Biochemist: What surface of the target does this minibinder cover?

Structural biologist: A largely helical face of a SprT-like domain-containing protein from Bacillota. No affinity measurements lie behind what follows; structures and outcomes alike are predictions.

Biochemist: The target's sequence is: MKKINVLGTEYSIYELTENDDPLLKECDGYCDKTTKKIVVAQFDRNNCELEDIEWHRKKTMRHEIIHAFLFESGLAENVNHWKSPGGHDEQMVDWFAIQFSKLQKVYEELEVL

The 72-residue starting binder, our first running best, is: SRERSYEELLKEIESPGFTSGDLANLVFEIATSKYFKGFVDFVEENGGATNSKEVRKLLKQFLKREVKRENQ

Predicted starting complex, target first:
């Protein structure tokens, strides 16, 4: 289990099975802003398509790391969702611009590129 | 295959009627993709970005460069 720094807040990273965490029956991963944790499902490794499994695991992890950054910046709690027309879309991109290098650094630390 | 090609991404950002919401979605897609490192390096090499207009410009320039590299 690893810990990462998201804009000054520590997040814990877990890779769990559906038996360990029933929420993984409904999603491949999630980010919980209240407990400051990122959870990604353990994907099946007995298949012959191991590279596809690793690609999916890494993409899922990057997705949840972005959510952690949005939670810690306060952007995820805006009136409008990030897909909503006219609802601070430019502000979200403004925010991404400032965070690009910080986000990339977390990806490198977790080796999820 | 799983990630849209550079050419497909370029066509979208250059499409008529590309909105700020489309840009936000595209940036999210890039940020979850294998292309992100290359894009961040490109942004840093070209003076950085602090707002959406700069991001739109640099992302378009990055995609044009990558399409050209693929075509030789």
């Amino acid at each position: 289990m690893k810990k990462i720094n998201v804009l000054g807040t520590e997040y814990s990273i877990y890779e769990l099975t559906e038996n360990d965490d029933p929420l993984l029956k409904e999603c491949d991963g999630y980010c919980d802003k209240t407990t400051k944790k990122i959870v990604v499902a353990q994907f099946d490794r007995n298949n012959c398509e191991l590279e596809d499994i690793e690609w999916h695991r890494k993409k899922t992890m990057r997705h949840e790391i972005i959510h952690a950054f949005l939670f810690e910046s306060g952007l995820a709690e805006n009136v409008n969702h990030w897909k909503s027309p006219g609802g601070h879309d430019e502000q979200m991109v403004d925010w991404f611009a400032i965070q690009f290098s910080k986000l990339q650094k977390v990806y490198e630390e977790l080796e999820v590129l | 295959s799983r990630e849209r090609s550079y050419e497909e991404l370029l066509k979208e950002i250059e499409s008529p009627g590309f909105t700020s919401g489309d840009l936000a979605n595209l940036v999210f897609e890039i940020a979850t993709s294998k292309y992100f490192k290359g894009f961040v390096d490109f942004v840093e090499e070209n003076g950085g970005a602090t707002n959406s207009k700069e991001v739109r410009k640099l992302l378009k320039q990055f995609l044009k460069r990558e399409v050209k590299r693929e075509n030789q």

Every mutation is on the binder. Would Ala49→Tyr, in a loop, tighten or loosen the grip?

Structural biologist: The starting binder has no reliable placement on the target, so its residues have no assignable partners. The prediction is a looser grip. Tyrosine may be too bulky for this loop.

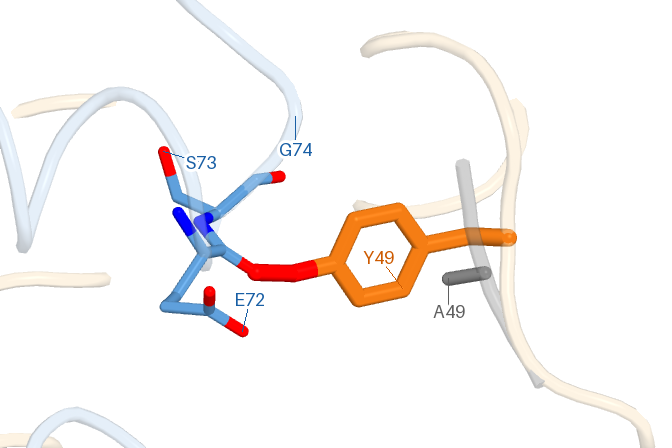
Ala49→Tyr, with the old binder laid onto the new pose, the old side chain gray, the new one orange, and target Glu72, Ser73 and Gly74 blue. These views use one predicted model apiece and draw its polar contacts as dashes; the text counts only contacts that most of the models share.

Biochemist: Up, down, or flat: binding after Glu3→Ala in a loop, with Phe36→Met and Phe39→Val in helix 3?

Structural biologist: Down, as computed, and the placement stays uncertain. Losing two aromatic rings may remove useful packing, but no single mutation can be blamed.

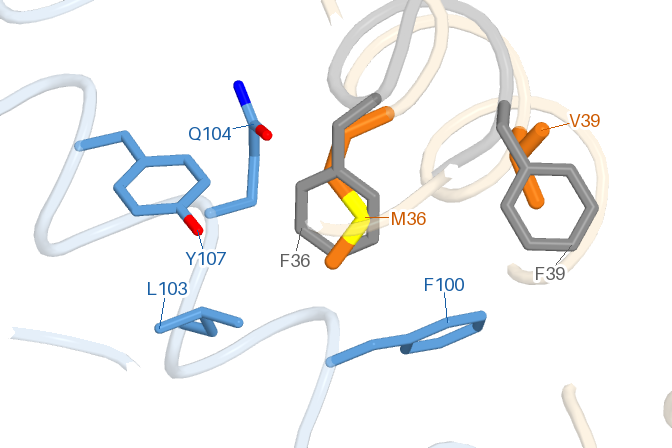
Phe36→Met and Phe39→Val with target Phe100, Leu103, Gln104 and Tyr107.

Biochemist: Should I expect Phe39→Ser alone to leave binding intact, or change it?

Structural biologist: Expect a change for the worse. There are no trustworthy contacts to inspect, but small, polar serine presumably cannot replace a large hydrophobic ring.

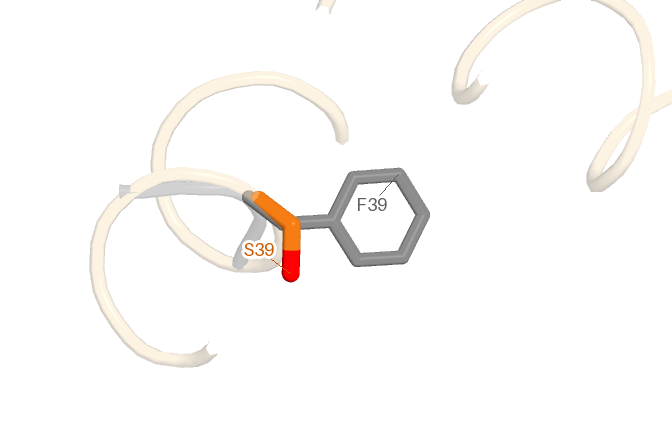
Phe39→Ser, with the old binder laid onto the new pose and no target residue close enough to draw.

Biochemist: Say whether Ser20→Pro, Ala24→Ser and Ala31→Asn, all in helix 2, hurt or help.

Structural biologist: Together they hurt predicted binding. Proline restricts the backbone and the other two add polarity, but without a settled pose the cause stays open.

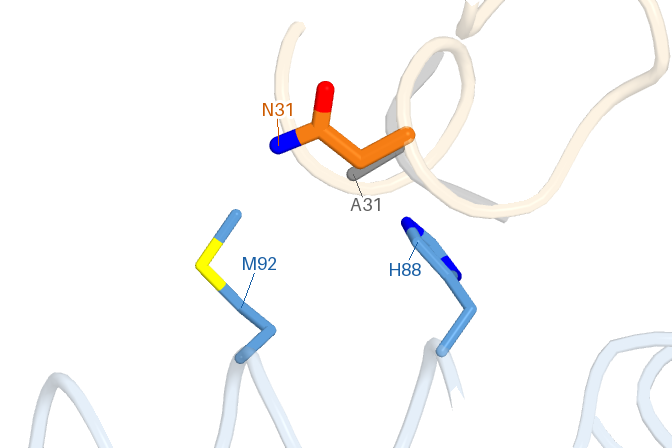
Ala31→Asn with target His88 and Met92, the old binder overlaid on the new pose.

Biochemist: Is binding worse or better with Arg2→Lys in a loop, Lys37→Met in helix 3 and Val55→Ser in helix 4?

Structural biologist: Worse, by prediction, with no dependable pose. Losing valine's hydrophobic bulk is one possible cause among several.

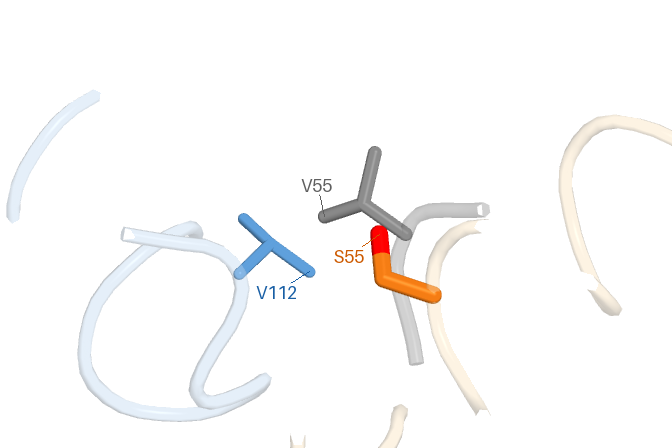
Val55→Ser with target Val112, the old binder overlaid on the new pose.

Biochemist: Would Glu44→Ile, in helix 3, tighten or loosen the grip?

Structural biologist: Neither, the prediction suggests. Trading this charge for a hydrophobic side chain also leaves the placement unresolved.

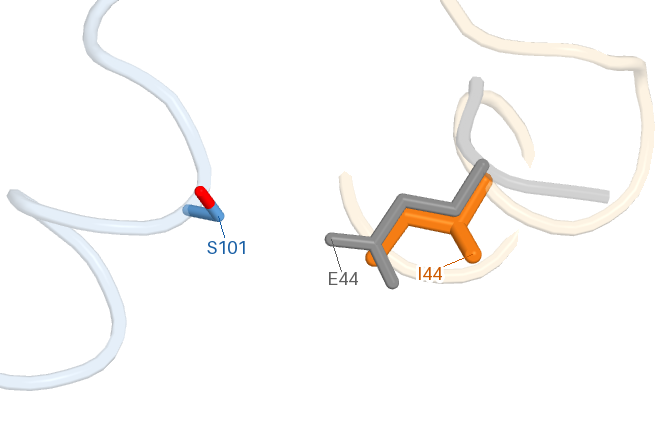
Glu44→Ile with target Ser101.

Biochemist: Up, down, or flat after Gly21→Asn, in helix 2?

Structural biologist: Flat, as modelled. The asparagine rests against target Asp89 and hydrogen-bonds to it, but that apparently adds too little, and it is not kept.

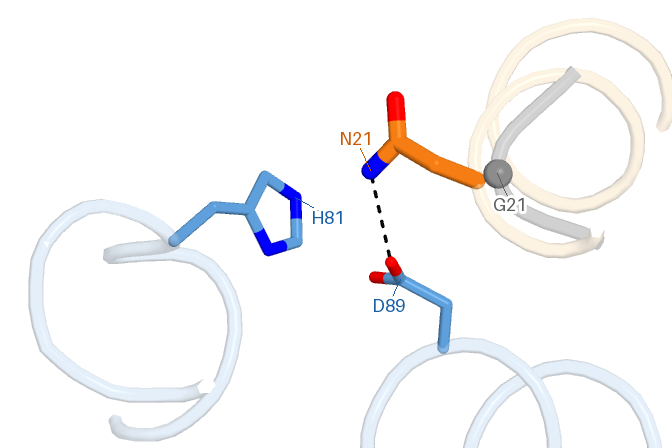
Gly21→Asn with target His81 and Asp89.

Biochemist: Should Ala24→Gly and Phe39→Tyr in the helices, with Ser33→Arg in the loop between, leave binding intact?

Structural biologist: They change predicted binding for the worse. Glycine might destabilize helix 2, though this round neither isolates it nor gives reliable contacts.

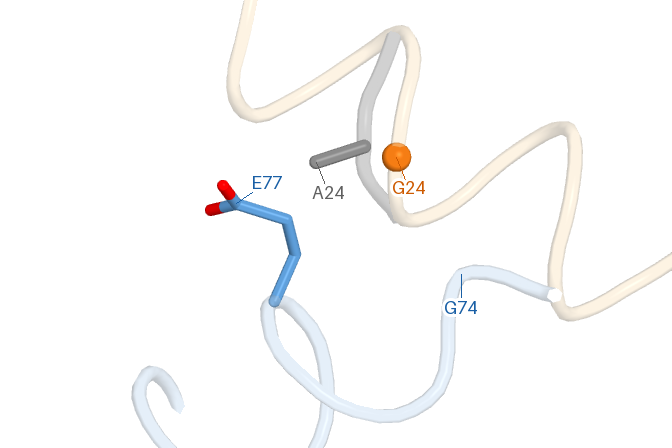
Ala24→Gly with target Gly74 and Glu77, the old binder overlaid on the new pose.

Biochemist: Say whether Ala31→Tyr, in helix 2, hurts or helps.

Structural biologist: It is predicted to hurt. Asparagine here was also part of a losing round, so the position may prefer something small, though no firm pose confirms that.

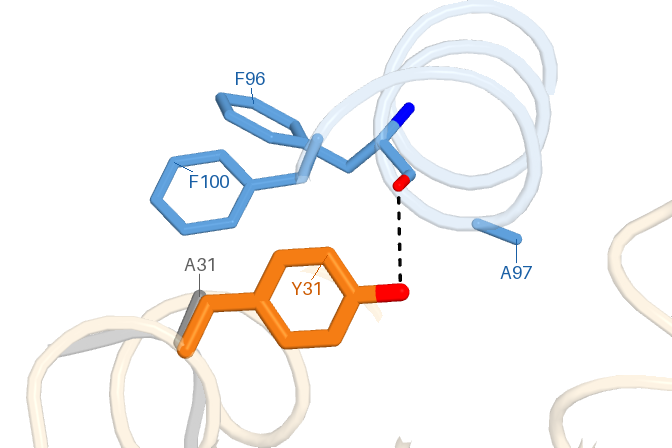
Ala31→Tyr with target Phe96, Ala97 and Phe100, the old binder overlaid on the new pose.

Biochemist: Is binding worse or better with Thr50→Met, in a loop?

Structural biologist: Neither; computed binding is about unchanged. The longer, greasier side chain still leaves the binder's position in doubt.

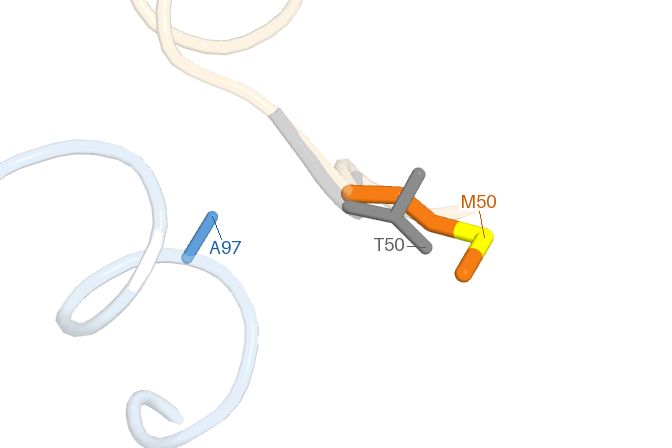
Thr50→Met with target Ala97.

Biochemist: Would Ala49→Leu, next door, tighten or loosen the grip?

Structural biologist: Loosen it, by prediction. No contacts explain this, but leucine and tyrosine both losing suggests that this loop position tolerates bulk poorly.

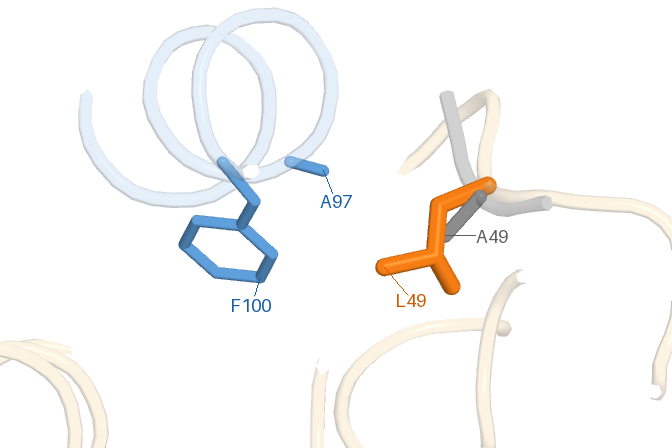
Ala49→Leu with target Ala97 and Phe100.

Biochemist: Up, down, or flat after Ser52→Tyr, in helix 4?

Structural biologist: Flat, as computed. The tyrosine hydrogen-bonds to target Glu90 and lies against it and Val93, with a backbone hydrogen bond to target Asp94. Those contacts bring no clear benefit, so it is not kept.

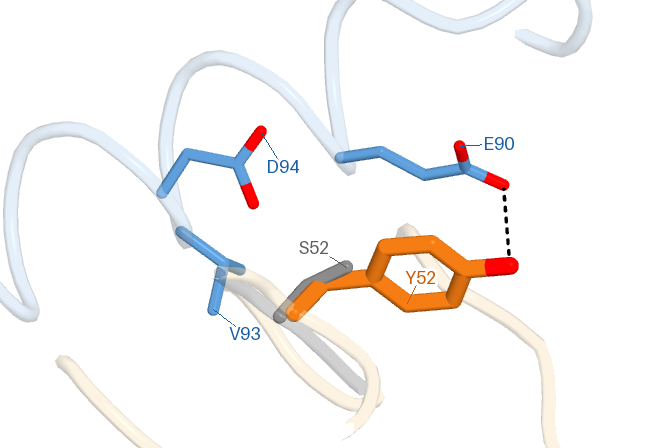
Ser52→Tyr with target Glu90, Val93 and Asp94.

Biochemist: Should I expect the helical mutations Phe39→Tyr, Glu44→Asn and Ser52→Gln to leave binding intact?

Structural biologist: Expect it to worsen, with no secure pose. Every variant replacing binder Phe39 has lost, which suggests that residue matters. The starting design remains the running best.

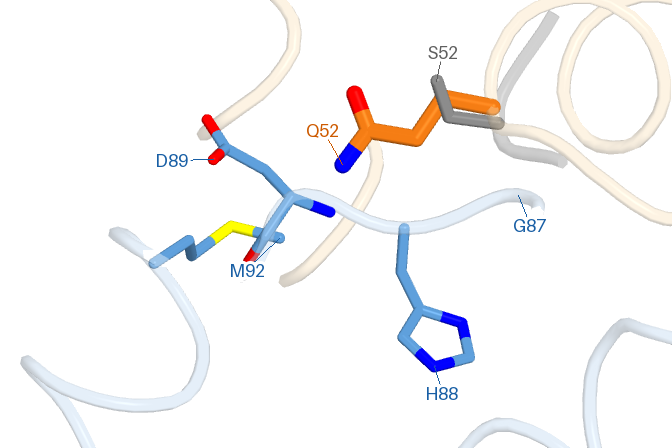
Ser52→Gln with target Gly87, His88, Asp89 and Met92, the old binder overlaid on the new pose.

Biochemist: Say whether Glu3→Asp, in the N-terminal loop, hurts or helps.

Structural biologist: Glu3 has no assignable partner, and shortening it helps predicted binding. The binder now takes a definite pose, with Asp3 forming a salt bridge to target Lys59. The charge is the same, so the shorter side chain may position its carboxylate better. This becomes the running best.

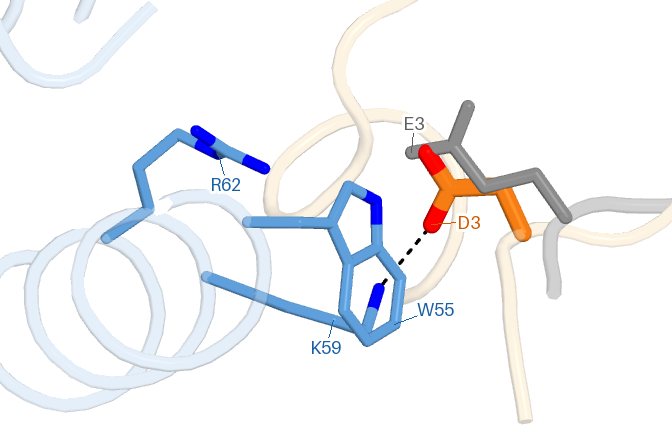
Glu3→Asp with target Trp55, Lys59 and Arg62.

Biochemist: On that background, is binding worse or better with Asn25→Asp, Lys34→Glu and Ser52→Ala?

Structural biologist: Beforehand, Asn25 in helix 2 leans on target Lys83, and loop residue Lys34 grazes target Arg62. Ser52 sits against target Val93, with a backbone hydrogen bond to target Asp94. Predicted binding is better, and all three mutations join the running best.

Asp25 now makes a salt bridge with target Lys83, and Glu34 lies against target Trp55. Ala52 keeps serine's contacts and adds target Glu90. Acids plausibly suit these positively charged surroundings, and alanine favors helices, but the credit cannot be divided.

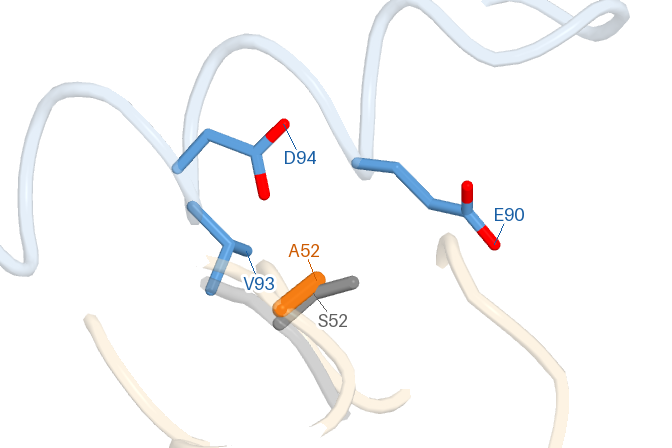
Ser52→Ala with target Glu90, Val93 and Asp94.

Biochemist: Would Arg2→Phe with Asp3→Val tighten or loosen the grip?

Structural biologist: Arg2 forms a salt bridge with target Asp52 and rests on target Trp55, while Asp3 pairs with target Lys59. Replacing them loosens the modelled grip. Phe2 only brushes the tryptophan, Val3 settles against it, and both salt bridges vanish.

Binder Thr32 also trades its hydrogen bonds to target Lys59 for simple packing, and binder Ala24 loses touch with target Asp89. Hydrophobic contact seems a poor substitute for charge pairing in this loop.

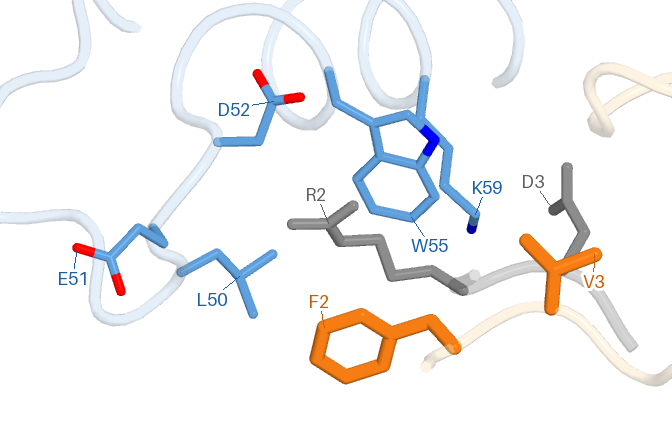
Arg2→Phe and Asp3→Val with target Asp52, Trp55 and Lys59.

Biochemist: Up, down, or flat after Arg2→Val and Thr32→Tyr?

Structural biologist: Arg2 starts with the same partners. Thr32, in helix 2, has side-chain and backbone hydrogen bonds to target Lys59, a backbone hydrogen bond to target Arg62, and contact with target Ile66. Computed binding goes down.

Val2 has no salt bridge and scarcely reaches target Trp55. Tyr32 keeps the target's Arg62 and Ile66 and adds His63, but loses the bonds to Lys59. Binder Phe28 exchanges target His63 for Leu70. Either set of lost polar contacts could be responsible, as could crowding by the new ring.

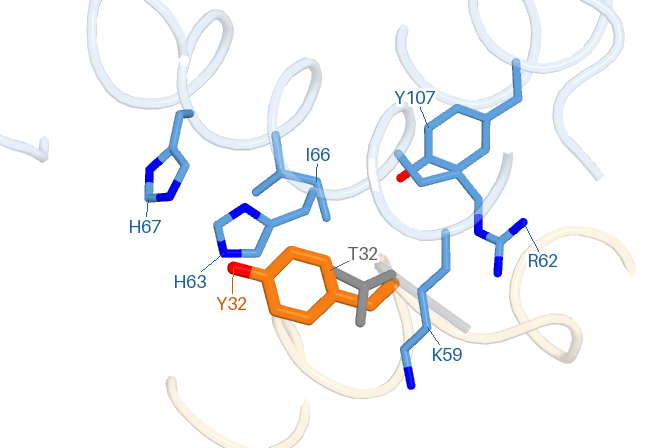
Thr32→Tyr with target Lys59, Arg62, His63 and Ile66.

Biochemist: Should I expect Asp3→Glu and Val40→Asn to leave binding intact, or change it?

Structural biologist: Asp3 pairs with target Lys59, and Val40, in helix 3, presses against target Phe100. Expect a large change for the worse. The binder no longer has a reliable placement. Restoring glutamate undoes an earlier gain, and polar asparagine probably suits the aromatic neighbor poorly, so both may contribute.

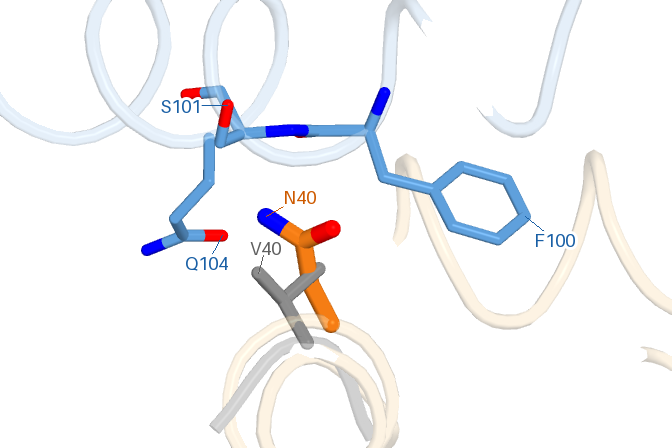
Val40→Asn with target Phe100, Ser101 and Gln104, the variant laid onto the earlier design's pose.

Biochemist: Is binding worse or better with Ser15→Asp in a loop and Glu54→Gln in helix 4?

Structural biologist: Neither original residue touches the target consistently. Predicted binding is far better, and both mutations are kept.

The new residues make no lasting contact either. Elsewhere, binder Asp22 gains a salt bridge to target Lys83 and binder Asp25 a hydrogen bond to target Trp82, while binder Thr32 loses contact with target Ile66. Helix 2 may be seated differently, but the contacts do not explain how these mutations produce so large a gain.

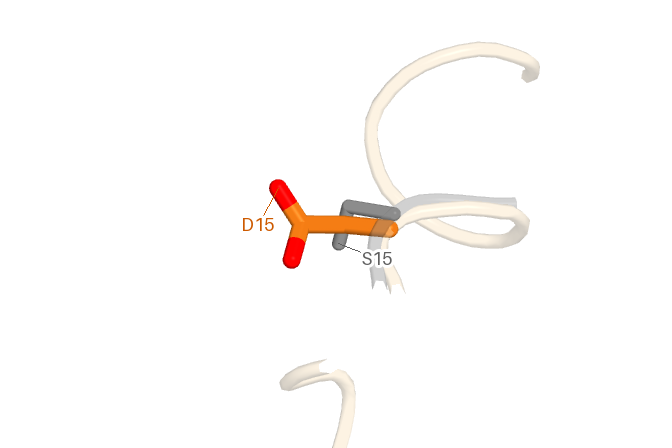
Ser15→Asp, with no target residue close enough to draw.

Biochemist: Which design is best overall?

Structural biologist: That one, carrying Glu3→Asp, Ser15→Asp, Asn25→Asp, Lys34→Glu, Ser52→Ala and Glu54→Gln. Its predicted binding is far better than the start's, and its interface is modelled with confidence.

Its sequence is: SRDRSYEELLKEIEDPGFTSGDLADLVFEIATSEYFKGFVDFVEENGGATNAKQVRKLLKQFLKREVKRENQ

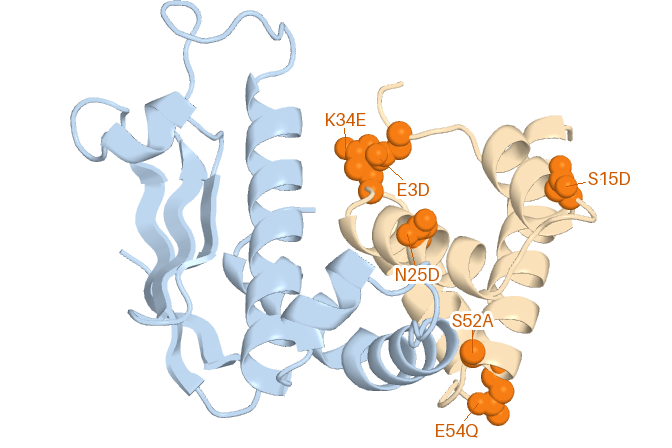
The whole final complex, with the target pale blue, the binder pale orange and side chains that differ from the start as orange spheres.

Biochemist: So what does this target want from a binder?

Structural biologist: The predictions favor a hydrophobic center flanked by matched charges. In the center, binder Val27, Phe36, Phe39, Val40 and Val55 gather around target Phe100, while binder Phe28 meets target His63, Ile66, Trp82 and Phe96. These positions appear to need aromatic or aliphatic side chains, though only Phe39 is tested alone.

On the flanks, they favor aspartate at binder position 3 for target Lys59, and at 22 and 25 for target Lys83. Binder Arg2 and Glu34 lie against target Trp55, binder Thr32 hydrogen-bonds to target Lys59, and binder Ala52 fits beside target Glu90 and Val93. Binder Asp15 and Gln54 are favored as a pair, apparently indirectly.

In the binder, the predictions argue against bulk at 31 and 49 and against replacing Phe39. Less certainly, since these mutations come in combinations, they discourage hydrophobic residues at 2 and 3, a large ring at 32, and polar side chains at 40 and 55.